Our target is an N-acetyltransferase domain-containing protein from the Terrabacteria group. The site consists mainly of one face of a helix and a nearby loop rich in aspartates.

Here is the target sequence: MPIAVRFVPLPPRALEALLADDLETARTITGVRLTDWFLSDEITWLWRMRLDQIAGDPRAADWIARAAVSVPDEVVVGAGGFHGPPDEAGMVEIGYSTDPAHRRRGYARAMVTELLRWAATEPSVRTVRATISPDNKPSLATIAGFGFAHVGEQWDDVDGTELIYERPPLQA

And here is the starting design, a 67-residue minibinder with four helices: MKREAIDEYVRELEKIGGLDVEEEFEEIKKKYLEKYDKDFLRAVLAIAYAKGIIGERAYRKFLKELE

Predicted complex (target, then binder):
Amino acid sequence: MPIAVRFVPLPPRALEALLADDLETARTITGVRLTDWFLSDEITWLWRMRLDQIAGDPRAADWIARAAVSVPDEVVVGAGGFHGPPDEAGMVEIGYSTDPAHRRRGYARAMVTELLRWAATEPSVRTVRATISPDNKPSLATIAGFGFAHVGEQWDDVDGTELIYERPPLQA
Amino acid sequence: MKREAIDEYVRELEKIGGLDVEEEFEEIKKKYLEKYDKDFLRAVLAIAYAKGIIGERAYRKFLKELE
Repeated sequence: MPIAVRFVPLPPRALEALLADDLETARTITGVRLTDWFLSDEITWLWRMRLDQIAGDPRAADWIARAAVSVPDEVVVGAGGFHGPPDEAGMVEIGYSTDPAHRRRGYARAMVTELLRWAATEPSVRTVRATISPDNKPSLATIAGFGFAHVGEQWDDVDGTELIYERPPLQA
Repeated sequence: MKREAIDEYVRELEKIGGLDVEEEFEEIKKKYLEKYDKDFLRAVLAIAYAKGIIGERAYRKFLKELE
């Protein structure tokens, strides 16, 4: 059986509940059984960032901060979404994280598949980007075979080198 | 209006480049913190990260320095 996921929005009230350690409220708002990983130090920095992003750009809410739910088992396996709305050139960057309890079972690839499907439905999206540290072998392996091309690199004094991969949202 | 000011600061970060992001952020904090509250600077950092102007380590480091 093919492994698949669907994305469920994490709206601002759910993100606020997660930052307040209130998993029950976040589950009620989203309608899915978010795991304890959503409260962990590994991911809570992201919820704060997404709230701040939405406060500065409310349009971002339509593109970011999703829970990933396995199909057909309906188990929350991770989180994903775009980094934000398309830029002026129509580029969106993908982001995803698998709950450690569900890693190495194909869910990262399932999230990439669903993000690409989502991007293909959006008329404003012309390019899908992934930026990956060269040390991040699992992430490099995950995007292999999805038709991404290595198009460049970026560097700064804090984050070091990041490889830039791009593809069109639609592929023959 | 608040959104326009955020966009202006994000463009300022992008114009200066990504090579010396630590020094550039210190200058922005020094220049603007007394004029704008921390919520404004948090939004600037989040949008800069979302646009790829800064990476995850820079975002988390600079956010902590605002707290």

All the structures and outcomes we discuss are model predictions, untested by experiment. Each trial is compared with the parent sequence, meaning the best design so far.

We begin with I47K, in the binder's third helix, and predicted affinity falls sharply. Ile47 rests against target Gly56, whereas the lysine variant cannot be placed reliably. Glycine leaves the target's backbone exposed, and a hydrophobic side chain probably covers it better than a charged one.

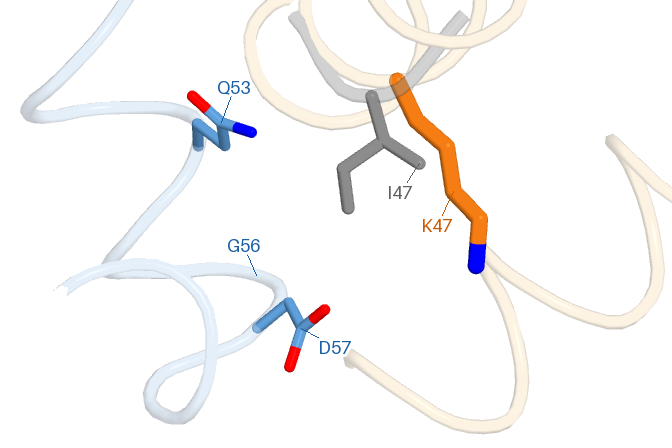
I47K laid onto the parent's pose, with the old side chain gray, the new one orange, and target Gln53, Gly56 and Asp57 blue. In every panel, a dashed line is a polar contact in that particular model; the text counts only contacts that most of the models share.

A50L, one turn along, scores below the parent sequence. Ala50 only grazes target Gln53 and His83, and with leucine the binding mode becomes uncertain. There may be less room here than those light contacts suggest.

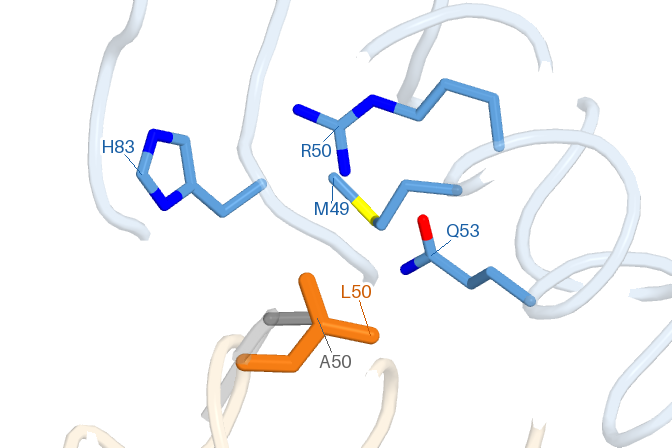
A50L beside target Met49, Arg50, Gln53 and His83.

With I6V+A46E, predicted affinity falls a long way. In the parent, Ile6 of the first helix touches target Gly56, while Ala46 of the third nestles among target Met49, Asp52 and Gln53. The variant yields no dependable complex. Glutamate could crowd that spot and repel the aspartate, but we cannot separate the two edits.

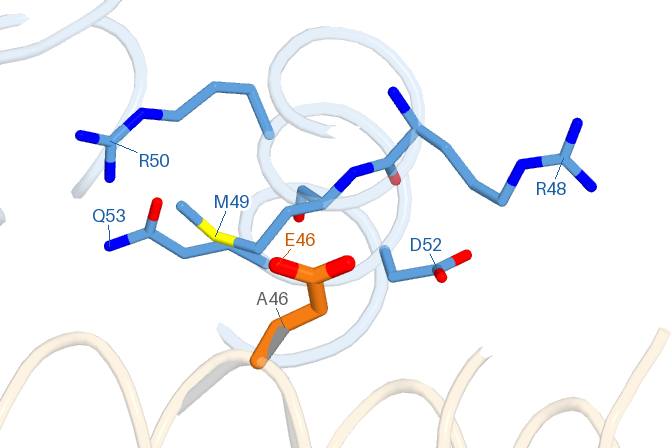
A46E laid onto the parent's pose, with target Arg48, Met49, Arg50, Asp52 and Gln53.

E67P, at the binder's C-terminus, scores level with the parent sequence. Neither residue keeps contact with the target. Elsewhere, binder Arg42 gains a salt bridge to target Asp52 and binder Arg57 meets target Val158, without evident benefit.

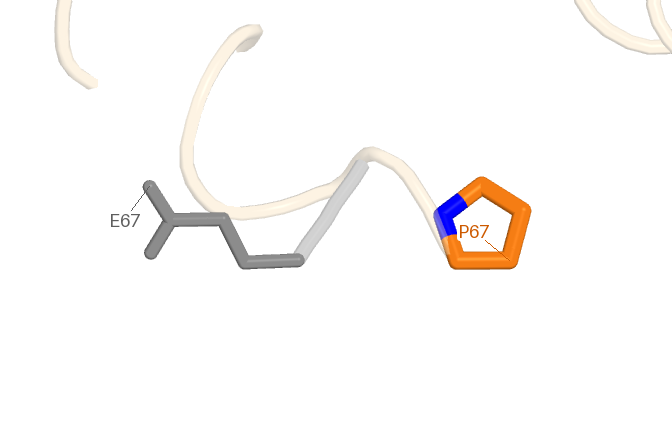
E67P, with the old binder laid onto the new pose and no target residue near enough to draw.

Now take L19K, in the loop after the first helix: predicted affinity rises. Like leucine, lysine lies against target Trp155 and forms a backbone hydrogen bond with target Asp157. The contacts therefore don't explain the gain, though a positive charge plausibly suits this acidic loop. We carry L19K forward.

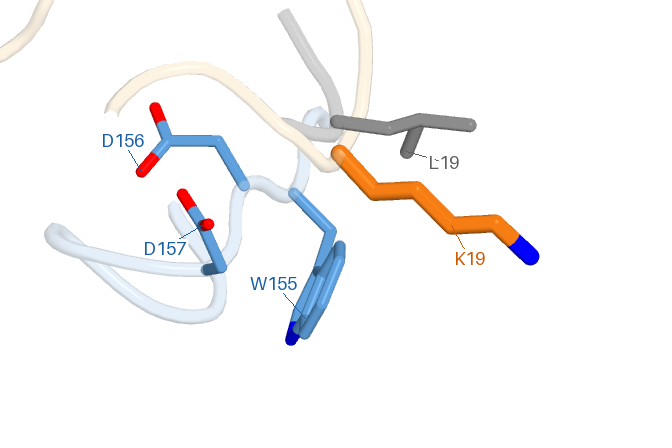
L19K next to target Trp155, Asp156 and Asp157.

I6Y leaves predicted affinity about where it was. Tyrosine sits more fully on target Gly56, which Ile6 only brushes in this parent. Meanwhile, binder Arg3 loses its salt bridge to target Asp57, and the hydrogen bonds to target Asp159 rearrange. These changes may offset one another, and Ile6 stays.

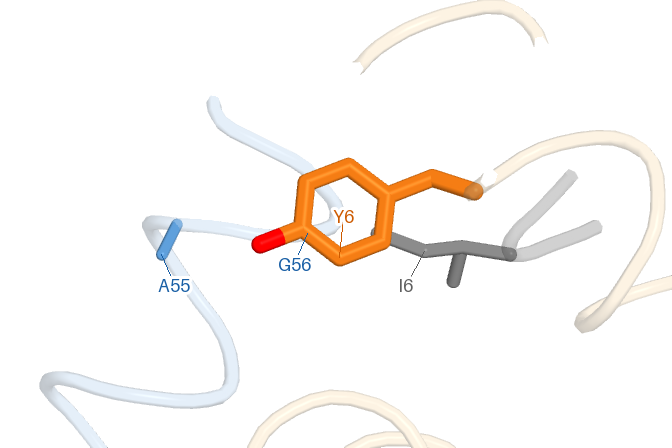
I6Y with target Ala55 and Gly56.

Y49V, in the third helix, scores about the same as the parent sequence. Tyr49 reaches target Met49 and His83, while valine keeps only the methionine contact, and binder Arg3 again loses its salt bridge. The ring seems dispensable, but the edit is not kept.

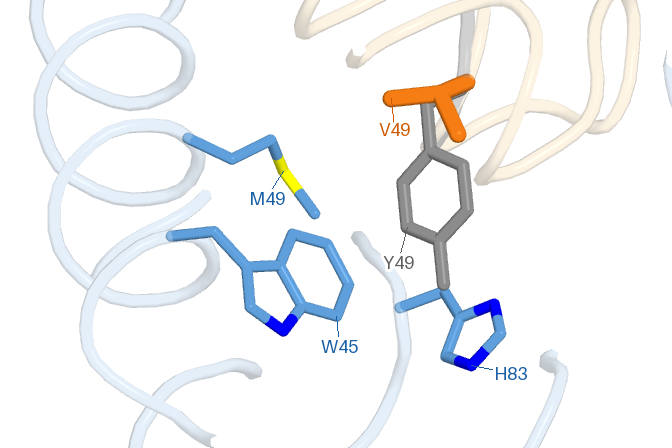
Y49V among target Trp45, Met49 and His83.

For I47F+R60W, predicted affinity falls. Ile47 had covered target Gln53 and Gly56, but phenylalanine finds no lasting partner. In the fourth helix, Arg60 had leaned on target Trp45, whereas tryptophan meets target Met49 and Gln53. The binder docks differently, perhaps to accommodate the added bulk, and either edit could be responsible.

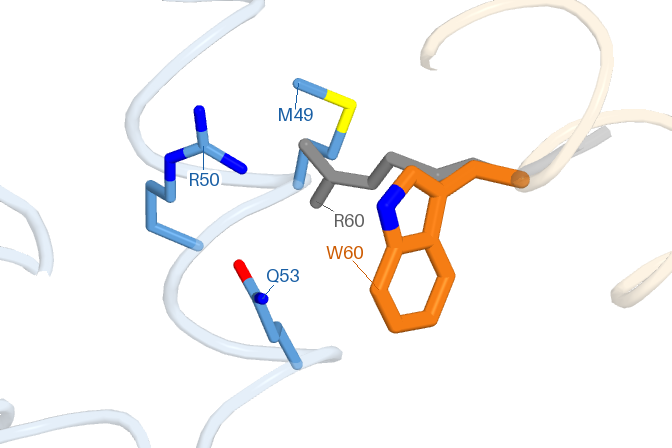
R60W near target Met49, Arg50 and Gln53, with the old binder laid onto the new pose.

A58R+L63E, both in the fourth helix, scores above the parent sequence. Arg58 retains alanine's contact with target Val158 and its backbone hydrogen bond to target Asp159, and adds salt bridges to target Asp156 and Asp157. Binder position 63 trades a glancing contact with target Arg48 for a like-charge approach to target Asp52, and binder Lys19 lets go of the target loop. The new salt bridges are the likeliest explanation, although neither edit is tested alone. Both join the parent sequence.

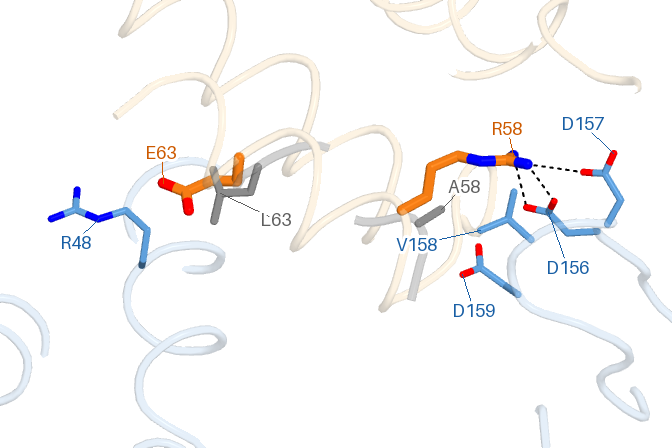
A58R+L63E with target Arg48, Asp156, Asp157, Val158 and Asp159.

Next comes G18N+I47H, and predicted affinity falls steeply. Gly18, in a binder loop, had skimmed target Asp157; asparagine touches target Asp156 and hydrogen-bonds to the backbone of target Trp155. His47 stays on target Gln53 and bonds to its backbone, but leaves target Gly56. The added hydrogen bonds may not repay the lost hydrophobic cover, or the binder's loop may need glycine's flexibility.

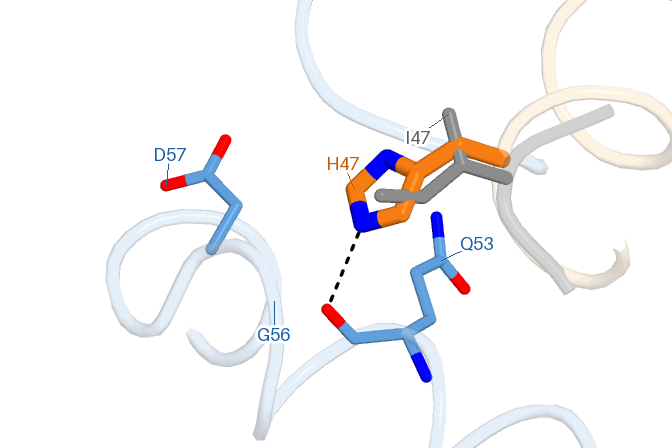
I47H facing target Gln53, Gly56 and Asp57.

A50Y+E56L scores far below the parent sequence. Where alanine made only faint contacts, Tyr50 spreads over target Gln53, His83, Gly84 and Pro85 and hydrogen-bonds to target Asp57. Leu56, opening the fourth helix, touches target Trp45 as glutamate did, and its backbone bonds to target Asp159. Binder Ile47, however, loses target Gln53. More contacts need not mean a better fit: with A50L in mind, we can suspect bulk at position 50, without clearing E56L.

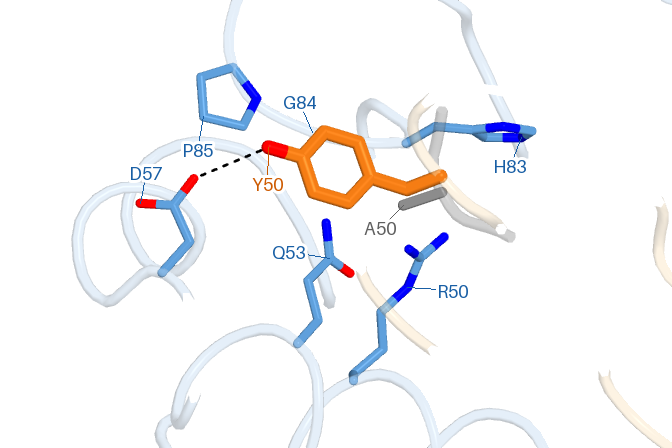
A50Y against target Arg50, Gln53, Asp57, His83, Gly84 and Pro85.

Y59W, in the fourth helix, brings a large fall in predicted affinity. Both rings contact target Trp45 and Met49, but binder Ile47 again slips off target Gln53. Possibly the larger ring nudges the helices apart, though the contacts say little about why the penalty is so heavy.

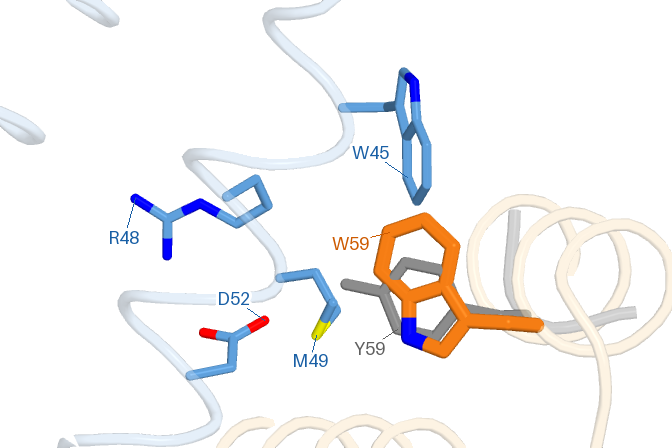
Y59W alongside target Trp45, Arg48, Met49 and Asp52.

The pair K19H+A46V scores far below the parent sequence. Lys19 has no persistent target contact in this parent, while Ala46 fits against target Met49, Asp52 and Gln53. No convincing arrangement emerges for the variant, perhaps because branched valine is too large for that space.

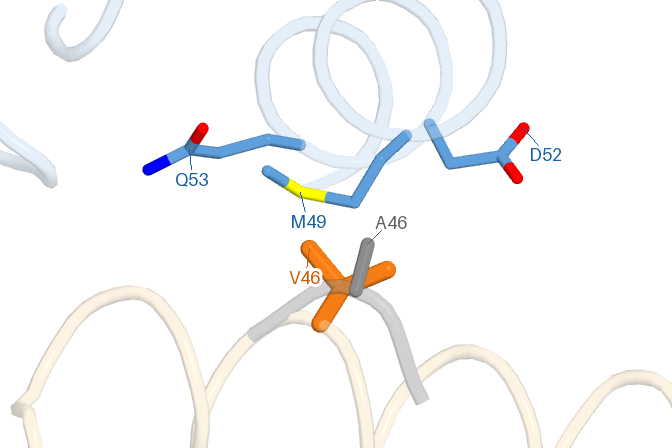
A46V, from K19H+A46V, with target Met49, Asp52 and Gln53.

With K19R+A46V, predicted affinity also falls sharply. Arginine preserves the charge at binder position 19, yet the binder's placement is again uncertain. That points toward the shared valine disturbing alanine's close fit, although A46V is never made alone.

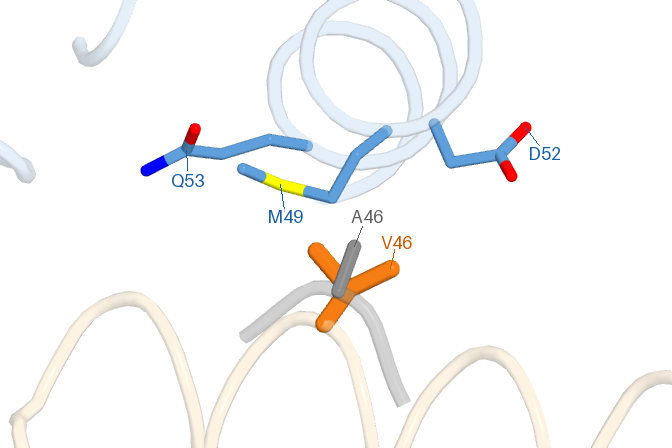
A46V, from K19R+A46V, with target Met49, Asp52 and Gln53.

Turning to the second helix, we have Y32I, and predicted affinity rises. Neither residue has a sustained contact with the target, and binder Arg57 loses a hydrogen bond to the backbone of target Val158. The interface offers no explanation; an effect on the binder's own fold is possible. Y32I is carried forward.

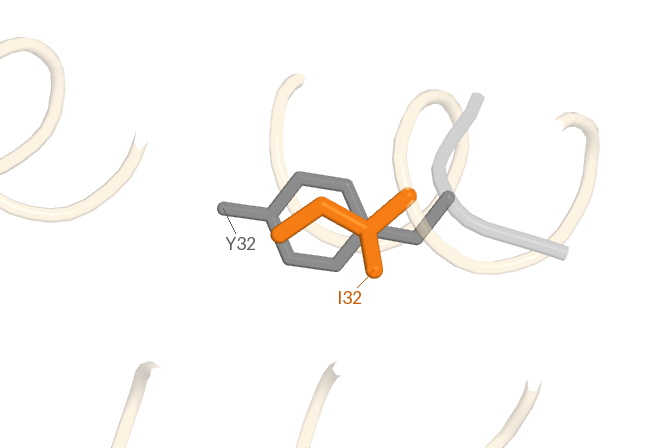
Y32I, with no target residue close enough to show.

I47H+E56W scores far below this parent sequence. Before the edits, Ile47 covers target Gln53 and Gly56, and Glu56 touches target Trp45 while its backbone bonds to target Asp159. Afterward, there is no trustworthy complex to inspect. The result matches the other losses of Ile47, though tryptophan may contribute.

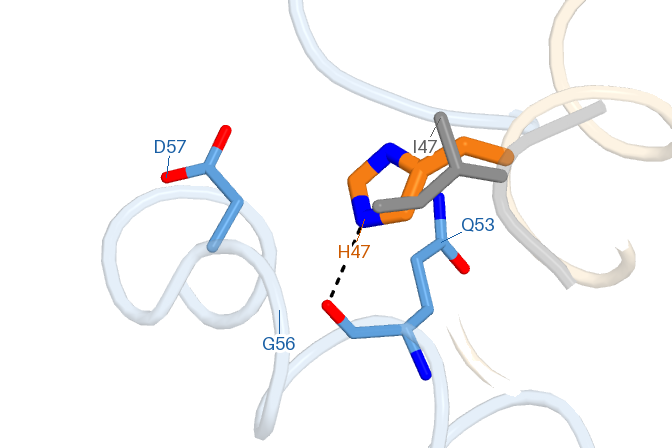
I47H, from I47H+E56W, near target Gln53, Gly56 and Asp57.

The best design overall therefore carries L19K+Y32I+A58R+L63E. It scores far above the start, and its interface is predicted with confidence.

Its sequence is: MKREAIDEYVRELEKIGGKDVEEEFEEIKKKILEKYDKDFLRAVLAIAYAKGIIGERRYRKFEKELE

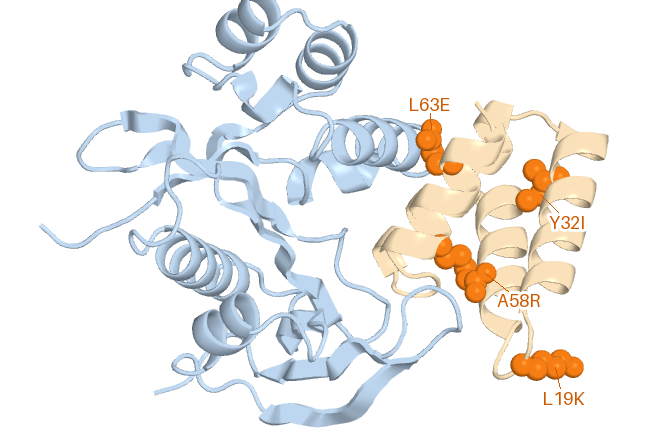
The whole final complex, with the target pale blue, the binder pale orange, and side chains that differ from the start as orange spheres.

So what does this target want from a binder? Against the target helix, the predictions favor a close, largely hydrophobic fit: small Ala46 among target Met49, Asp52 and Gln53, small Ala50 nearby, aliphatic Ile47 over target Gln53 and Gly56, and Tyr59 on target Trp45 and Met49. At the acidic loop, they favor hydrogen bonds from the backbone of binder residues 55 to 58 to target Asp159, with positive charge close by. Arg58, which arrived together with Glu63, reaches target Asp156 and Asp157, and lysine is preferred to leucine at binder position 19. Away from the interface, binder Ile32 is favored for unclear reasons.

Binder positions 6, 49 and 67 tolerate the single edits tried. What the predictions suggest avoiding is added bulk at binder positions 46 and 50, tryptophan at 59, and a charged, polar or aromatic replacement for Ile47, bearing in mind that several of these warnings rest on paired edits.